Minibinder variants against DUF6948 domain-containing protein

Target, DUF6948 domain-containing protein: MSKITIDGVVYVPENEKPKNENGEIYSVVRTRSAGVFAGYVKERNGQEVILTEATRLWSWSGAFTLSQISIDGVQDPDNCKFALTVEEILLLEAIEIIPCTEKARKSITDVKKHEYKS

Starting binder: DRMAEIRARFKRGEISLAEAIDRMLELLLTTPYSYDEFDYYANQVRQVVPKNGDEGRRAFLRAARRFLPRVRDEYPRGNLRADIAQLEAQ

Here is the predicted structure of the unmutated complex.
């Protein structure tokens, strides 16, 4: 990814990975035994990952693979069941960490969060 | 799609909710799916639960607890255990 500067203004490619104020990258994380999460990657040490502003993607609709979610988000947000967002979580066995586009981040964060109990 | 066939039989009244959930979980847990395939079909089973209220929750828990001791692959087993914990907390 390259930067272009014109008249002191820095331009970056449209697909630059979104970062929060701490420089953390929003990612979808598959774990070996605790499900799938999305959040900002604060720290990584081997398979251990600390996410901030994290939600468990318990069930989703409008995407098949996590790669699709990380690029385009979920195309059927009303039928997604994402957990209430937590400030921080330590995931003990991350097996895939997939940085998201800004489009995907917005899609995931805009899904209404809930406890699933009908 | 075998999952869709089970759901269709339930919708037509040919099998009970409990039988539908049991058959879907059995299919999910005995098929050698990739991670993405497992998640895709697990999502279909999970979405049946909220659509059927407390009856759906109880049916899922009953079947999941019965299958859990027999699931040897770590990814399906961990996901099933997490689902049980999630639904028991309600």
């Amino acid at each position: 990814m390259s930067k272009i500067t014109i008249d002191g203004v820095v331009y970056v490619p449209e697909n630059e990975k979104p970062k929060n104020e701490n420089g953390e990258i929003y990612s979808v994380v598959r774990t070996r035994s605790a499900g799938v999460f999305a959040g900002y990657v604060k720290e990584r040490n081997g398979q251990e990952v600390i996410l901030t502003e994290a939600t468990r993607l318990w069930s989703w609709s409008g995407a098949f693979t996590l790669s699709q979610i990380s690029i385009d988000g979920v195309q059927d947000p009303d039928n997604c069941k994402f957990a209430l967002t937590v400030e921080e979580i330590l995931l003990l066995e991350a097996i895939e960490i997939i940085p998201c586009t800004e489009k995907a981040r917005k899609s995931i964060t805009d899904v209404k969060k809930h406890e699933y109990k009908s | 799609d075998r999952m869709a066939e089970i759901r269709a039989r339930f919708k037509r009244g040919e099998i009970s909710l409990a039988e539908a959930i049991d058959r879907m979980l059995e299919l999910l847990l005995t098929t050698p799916y990739s991670y993405d395939e497992f998640d895709y079909y697990a999502n279909q089973v999970r979405q049946v639960v909220p659509k059927n209220g407390d009856e759906g929750r109880r049916a899922f828990l009953r079947a999941a607890r019965r299958f859990l001791p027999r699931v040897r692959d770590e990814y399906p087993r961990g996901n099933l255990r997490a689902d049980i914990a999630q639904l028991e907390a309600q």

All structures and binding outcomes here are predictions, with no measurements behind them.

1. The binder takes P to V at position 50 (helix 3), with E to R at 74 and Y to R at 75 (helix 5). Computed binding goes up sharply from the start, making this variant the reference, the design to build on and compare against. V50 keeps proline's contact with target K81 and adds target W58 and N79. Position 74 no longer sets an acid beside target E93, while R75 keeps target R32 but loses target R30. Broader packing and less repulsion may outweigh that loss.

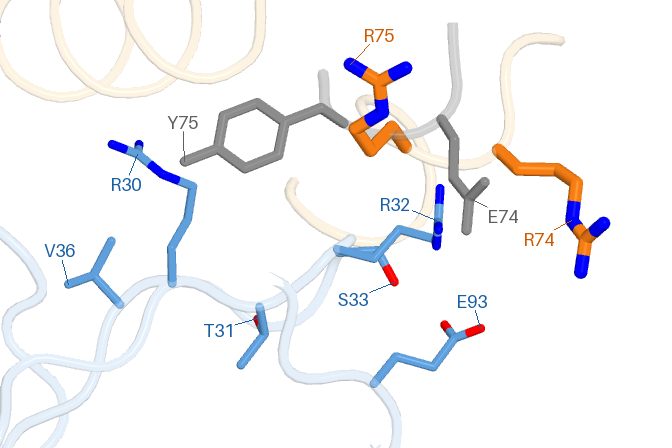
Y to R at 75 and E to R at 74, old side chains gray and new orange, with target R30, R32 and E93 in blue. In every panel, a dashed line is a polar contact in that particular model; the text follows the consensus of the predictions, so the two can differ.

2. With Y to W at position 40 and N to D at 43, both in helix 3, computed binding goes down steeply. In the reference, Y40 rests on target F64, and N43 hydrogen-bonds to target S59 and the W60 backbone. The variant cannot be placed reliably, so the larger ring and the missing amide donor are only possible causes.

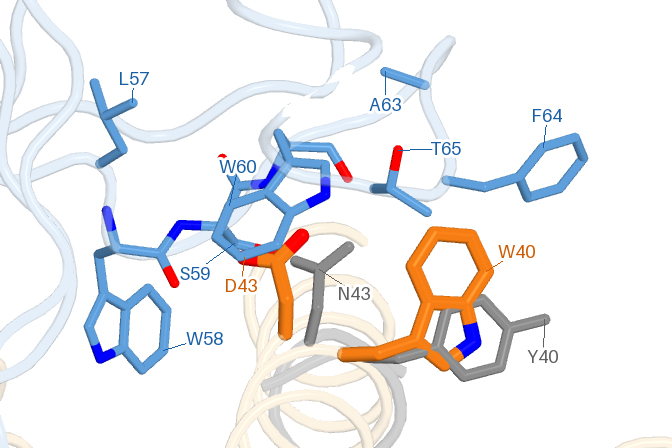
N to D at 43 and Y to W at 40, overlaid on the earlier pose near target S59, W60 and F64.

3. Q to Y at position 47 (helix 3) and Q to L at 86 (helix 5) send computed binding far down. Q47 hydrogen-bonds to target S59 and the target backbone at W60 and N79, while Q86 lies against target W58. Tyrosine may fit that polar network poorly, though the new pose is uncertain.

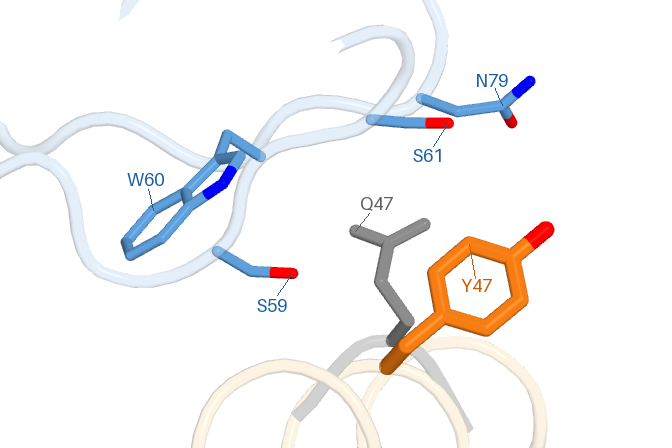
Q to Y at 47, with target S59, W60 and N79.

4. Helix 5 takes D to L at position 83 and E to D at 88, and computed binding drops heavily. No dependable pose emerges. Leucine cannot reproduce D83's salt bridge to target R56 or hydrogen bond to target W58, making it the likelier cause, since E88 has no stable contact.

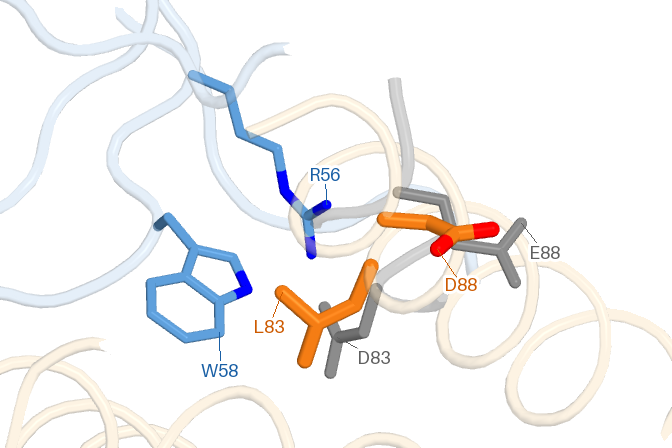
D to L at 83 and E to D at 88, overlaid on the earlier pose beside target R56 and W58.

5. This variant combines R to Q at position 23 (helix 2), Y to F at 35 (helix 3) and R to Y at 75. Computed binding goes down sharply. Y75 regains its hydrogen bond to target R30, and position 23 stays off the interface. F35 still lies against target R30 and I95 but loses the hydrogen bond to target R32, which may contribute.

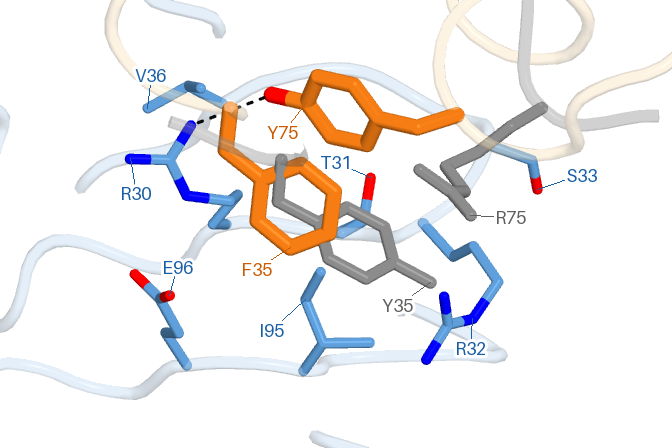
R to Y at 75 and Y to F at 35, with target R30, R32 and I95.

6. After N to Q at position 43, R to A at 46 (helix 3) and A to L at 89 (helix 5), computed binding falls a long way. Alanine lacks the reach that lets R46 lie along target W58 and hydrogen-bond to its backbone, and glutamine may overshoot N43's partners. A89 only grazes target Y116. Without a trustworthy new pose, these explanations are tentative.

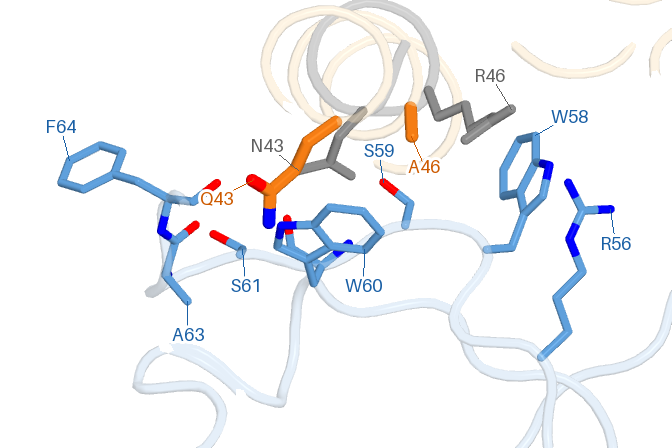
N to Q at 43 and R to A at 46, overlaid on the earlier pose near target W58, S59 and W60.

7. V to I at position 50 and Q to E at 90, the binder's last residue, bring computed binding down. I50 retains target W58 and K81 but loses target N79. E90 trades a backbone hydrogen bond with target Y116 for a salt bridge with target K81, apparently too little compensation.

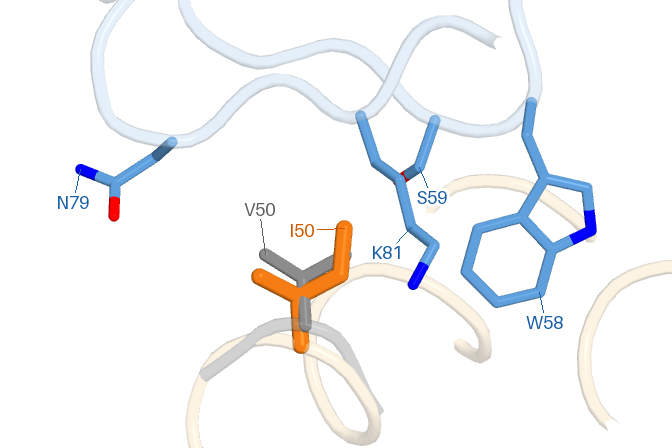
V to I at 50, with target W58, N79 and K81.

8. The substitutions are Q to E at position 47, R to A at 75 and N to Q at 79 (helix 5). Computed binding goes far down, and the placement is unreliable. Glutamate lacks Q47's amide donor, and alanine probably gives up packing against target R32. Binder N79 meets target S33 through its backbone, so its side chain's role is unclear.

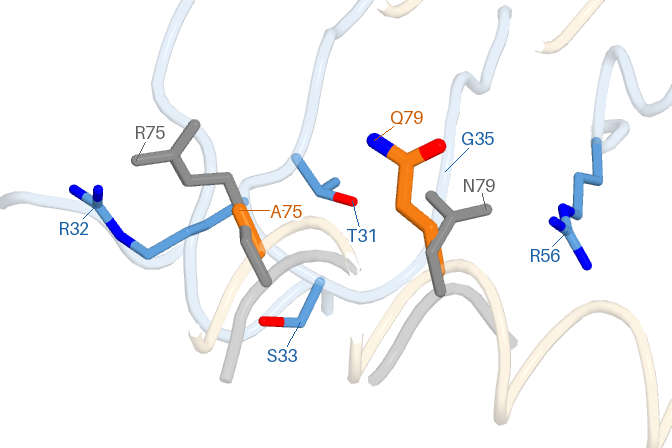
N to Q at 79 and R to A at 75, with target R32 and S33.

9. With N to I at position 43, R to Q at 75 and D to Q at 83, computed binding drops steeply. The new contacts are uncertain, but isoleucine cannot make N43's side-chain hydrogen bonds, and Q83 has no charge to pair with target R56. Q75 may also cover target R32 less well.

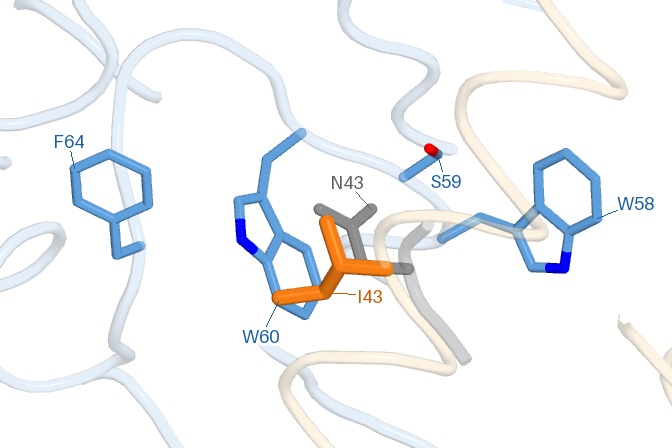
N to I at 43, overlaid on the earlier pose near target S59 and W60.

10. Helix 3 takes Y to F at position 40, R to Y at 46 and Q to R at 47. Computed binding goes down by a wide margin, with no credible pose. F40 could plausibly still meet target F64, whereas the other substitutions may disturb hydrogen bonding along target W58 to W60.

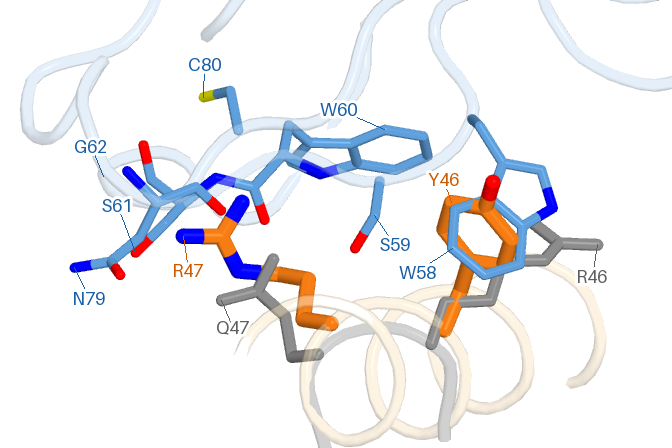
Q to R at 47 and R to Y at 46, overlaid on the earlier pose along target W58, S59 and W60.

11. D to E at position 36 (helix 3) and R to L at 46 push computed binding sharply down. D36 pairs with target R30 close to target E96, so a longer acid may meet more repulsion. Leucine also lacks arginine's donors for the target W58 backbone. The pose is too uncertain to confirm either idea.

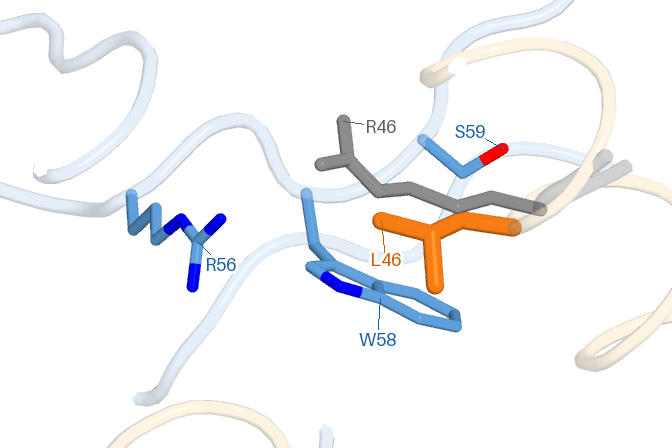
R to L at 46, overlaid on the earlier pose beside target R56, W58 and S59.

12. This variant combines Y to L at position 33 (a loop), R to Y at 75 and A to L at 82 (helix 5). Computed binding goes up, and it becomes the reference. Y75 recovers its hydrogen bond to target R30, and L82 settles against target A34 and R56, which alanine only brushes. Both may help, while L33 makes no lasting contact. Elsewhere, D36 gains a hydrogen bond to the target L66 backbone, and Q47 loses hydrogen bonds to target S59 and W60.

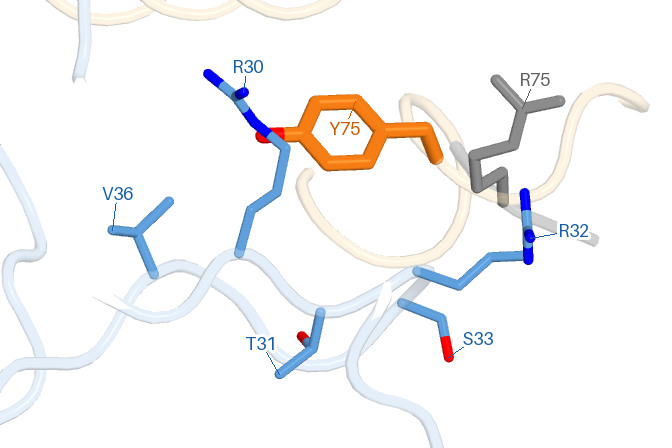
R to Y at 75, with target R30 and R32.

13. After D to S at position 36 and Y to F at 75, computed binding goes down steeply. S36 loses the salt bridge to target R30 and the contacts with target T65 and L66. F75 keeps its packing but cannot hydrogen-bond to target R30. Together, these losses suggest that this arginine needs polar partners.

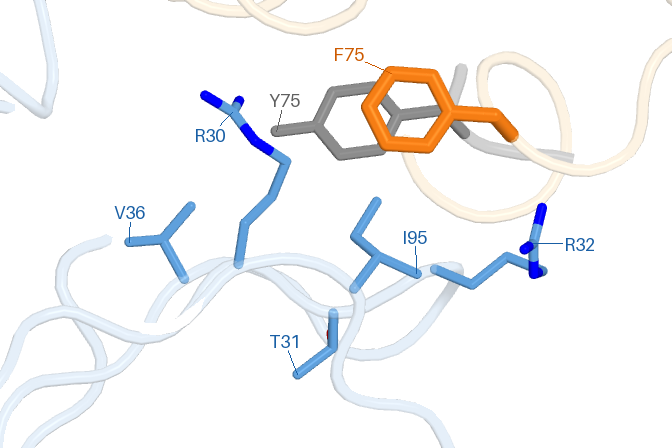
Y to F at 75, with target R30, R32 and I95.

14. D to S at position 36, Y to A at 75 and G to P at 78 (helix 5) take computed binding far down. P78 meets target S33, but S36 scarcely reaches target R30 and A75 loses it altogether. The binder shifts and Y35 also leaves that arginine, consistent with a lost anchor.

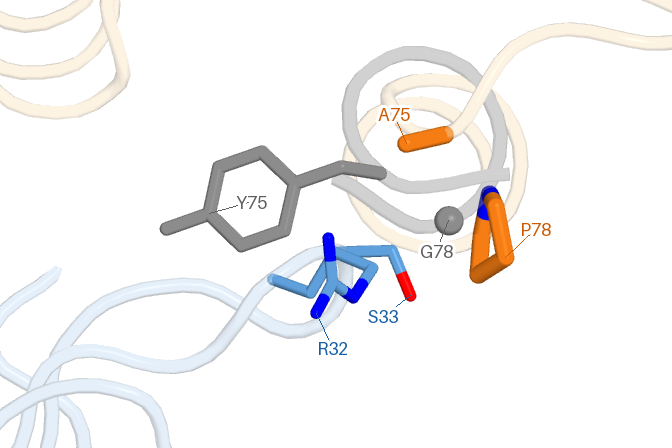
Y to A at 75 and G to P at 78 near target R32 and S33, with the old binder overlaid on the new pose.

15. With D to E at position 36 and R to K at 46, computed binding falls sharply. K46 preserves the contacts with target W58 but loses target S59. E36 gives up target R30, T65 and L66 and sits near the like charge of target E96. Length, as well as charge, appears to matter at position 36.

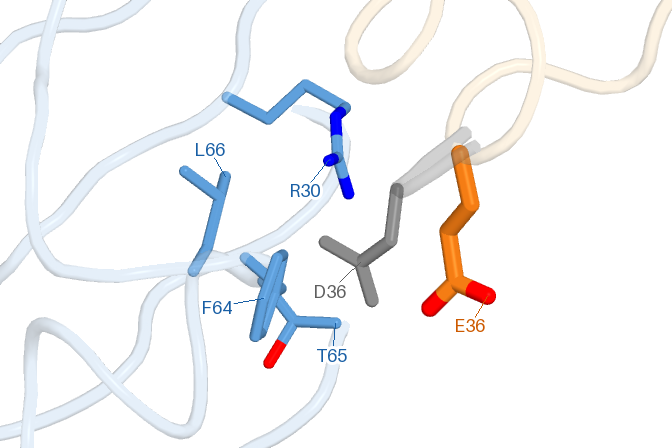
D to E at 36, with target R30, T65 and L66.

16. The substitutions are F to Y at position 60 (helix 4) and N to T at 79. Computed binding goes up, and both pass into the reference. Neither position contacts the target steadily, before or after, so direct contacts do not explain the gain. Indirectly, L82 exchanges target A34 for W58, and R46 no longer lies near the positive charge of target R56.

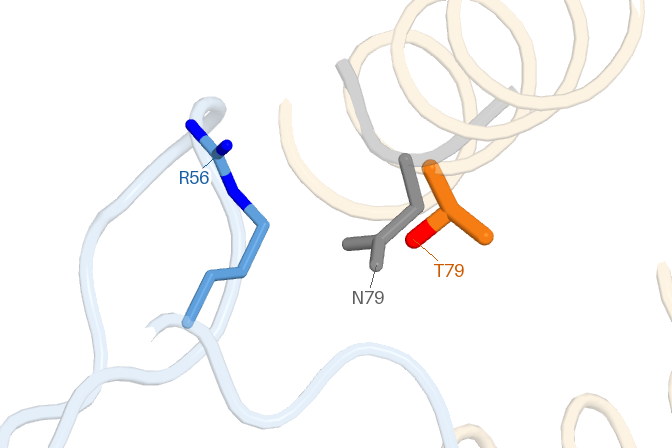
N to T at 79, with target R56.

17. D to N at position 36, Y to D at 75 and Q to N at 90 send computed binding steeply down. N36 holds target R30 by a hydrogen bond in place of a salt bridge. D75 leaves that arginine and forms a salt bridge with target R32, N90 meets target E115 and Y116, and the binder shifts. The new contacts seemingly cannot replace those around target R30.

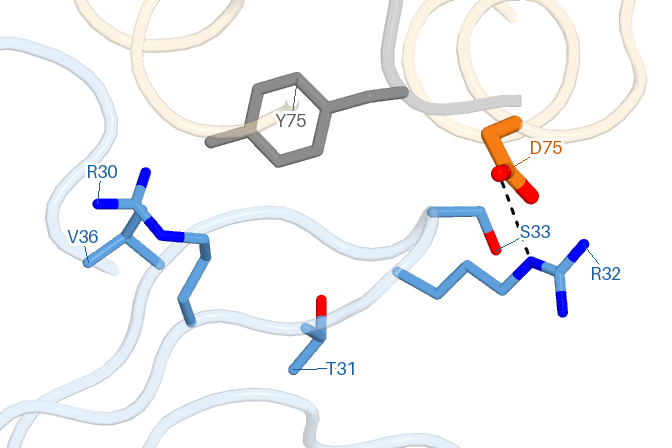
Y to D at 75, with target R30 and R32.

The best design is variant 16, with a confidently modelled interface and computed binding far above the start. It carries L33, V50, Y60, R74, T79 and L82, with the original Y75 restored.

Final binder: DRMAEIRARFKRGEISLAEAIDRMLELLLTTPLSYDEFDYYANQVRQVVVKNGDEGRRAYLRAARRFLPRVRDRYPRGTLRLDIAQLEAQ

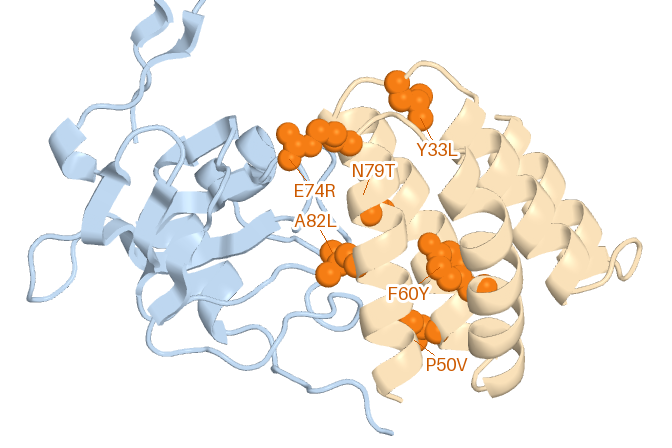
The final complex, target pale blue and binder pale orange, with side chains that differ from the start as orange spheres.

The predictions favor surrounding target R30 with short acids at binder positions 36 and 39 and tyrosines at 35 and 75, whose rings pack while their hydroxyls can hydrogen-bond to target R32 and R30, respectively. Along target W58 to W60, they favor binder N43 and R46 for backbone hydrogen bonds, with nonpolar V50 and L82 and hydrogen-bonding D83 gathered around target W58. Binder Y40 covers target F64, and R74 pairs with target E93.

The predictions disfavor variants that lengthen or neutralize binder D36, strip the hydroxyl from Y35 or Y75, or replace Y40, N43, R46, Q47 or D83. Because every variant bundles substitutions, each single-position preference is an inference.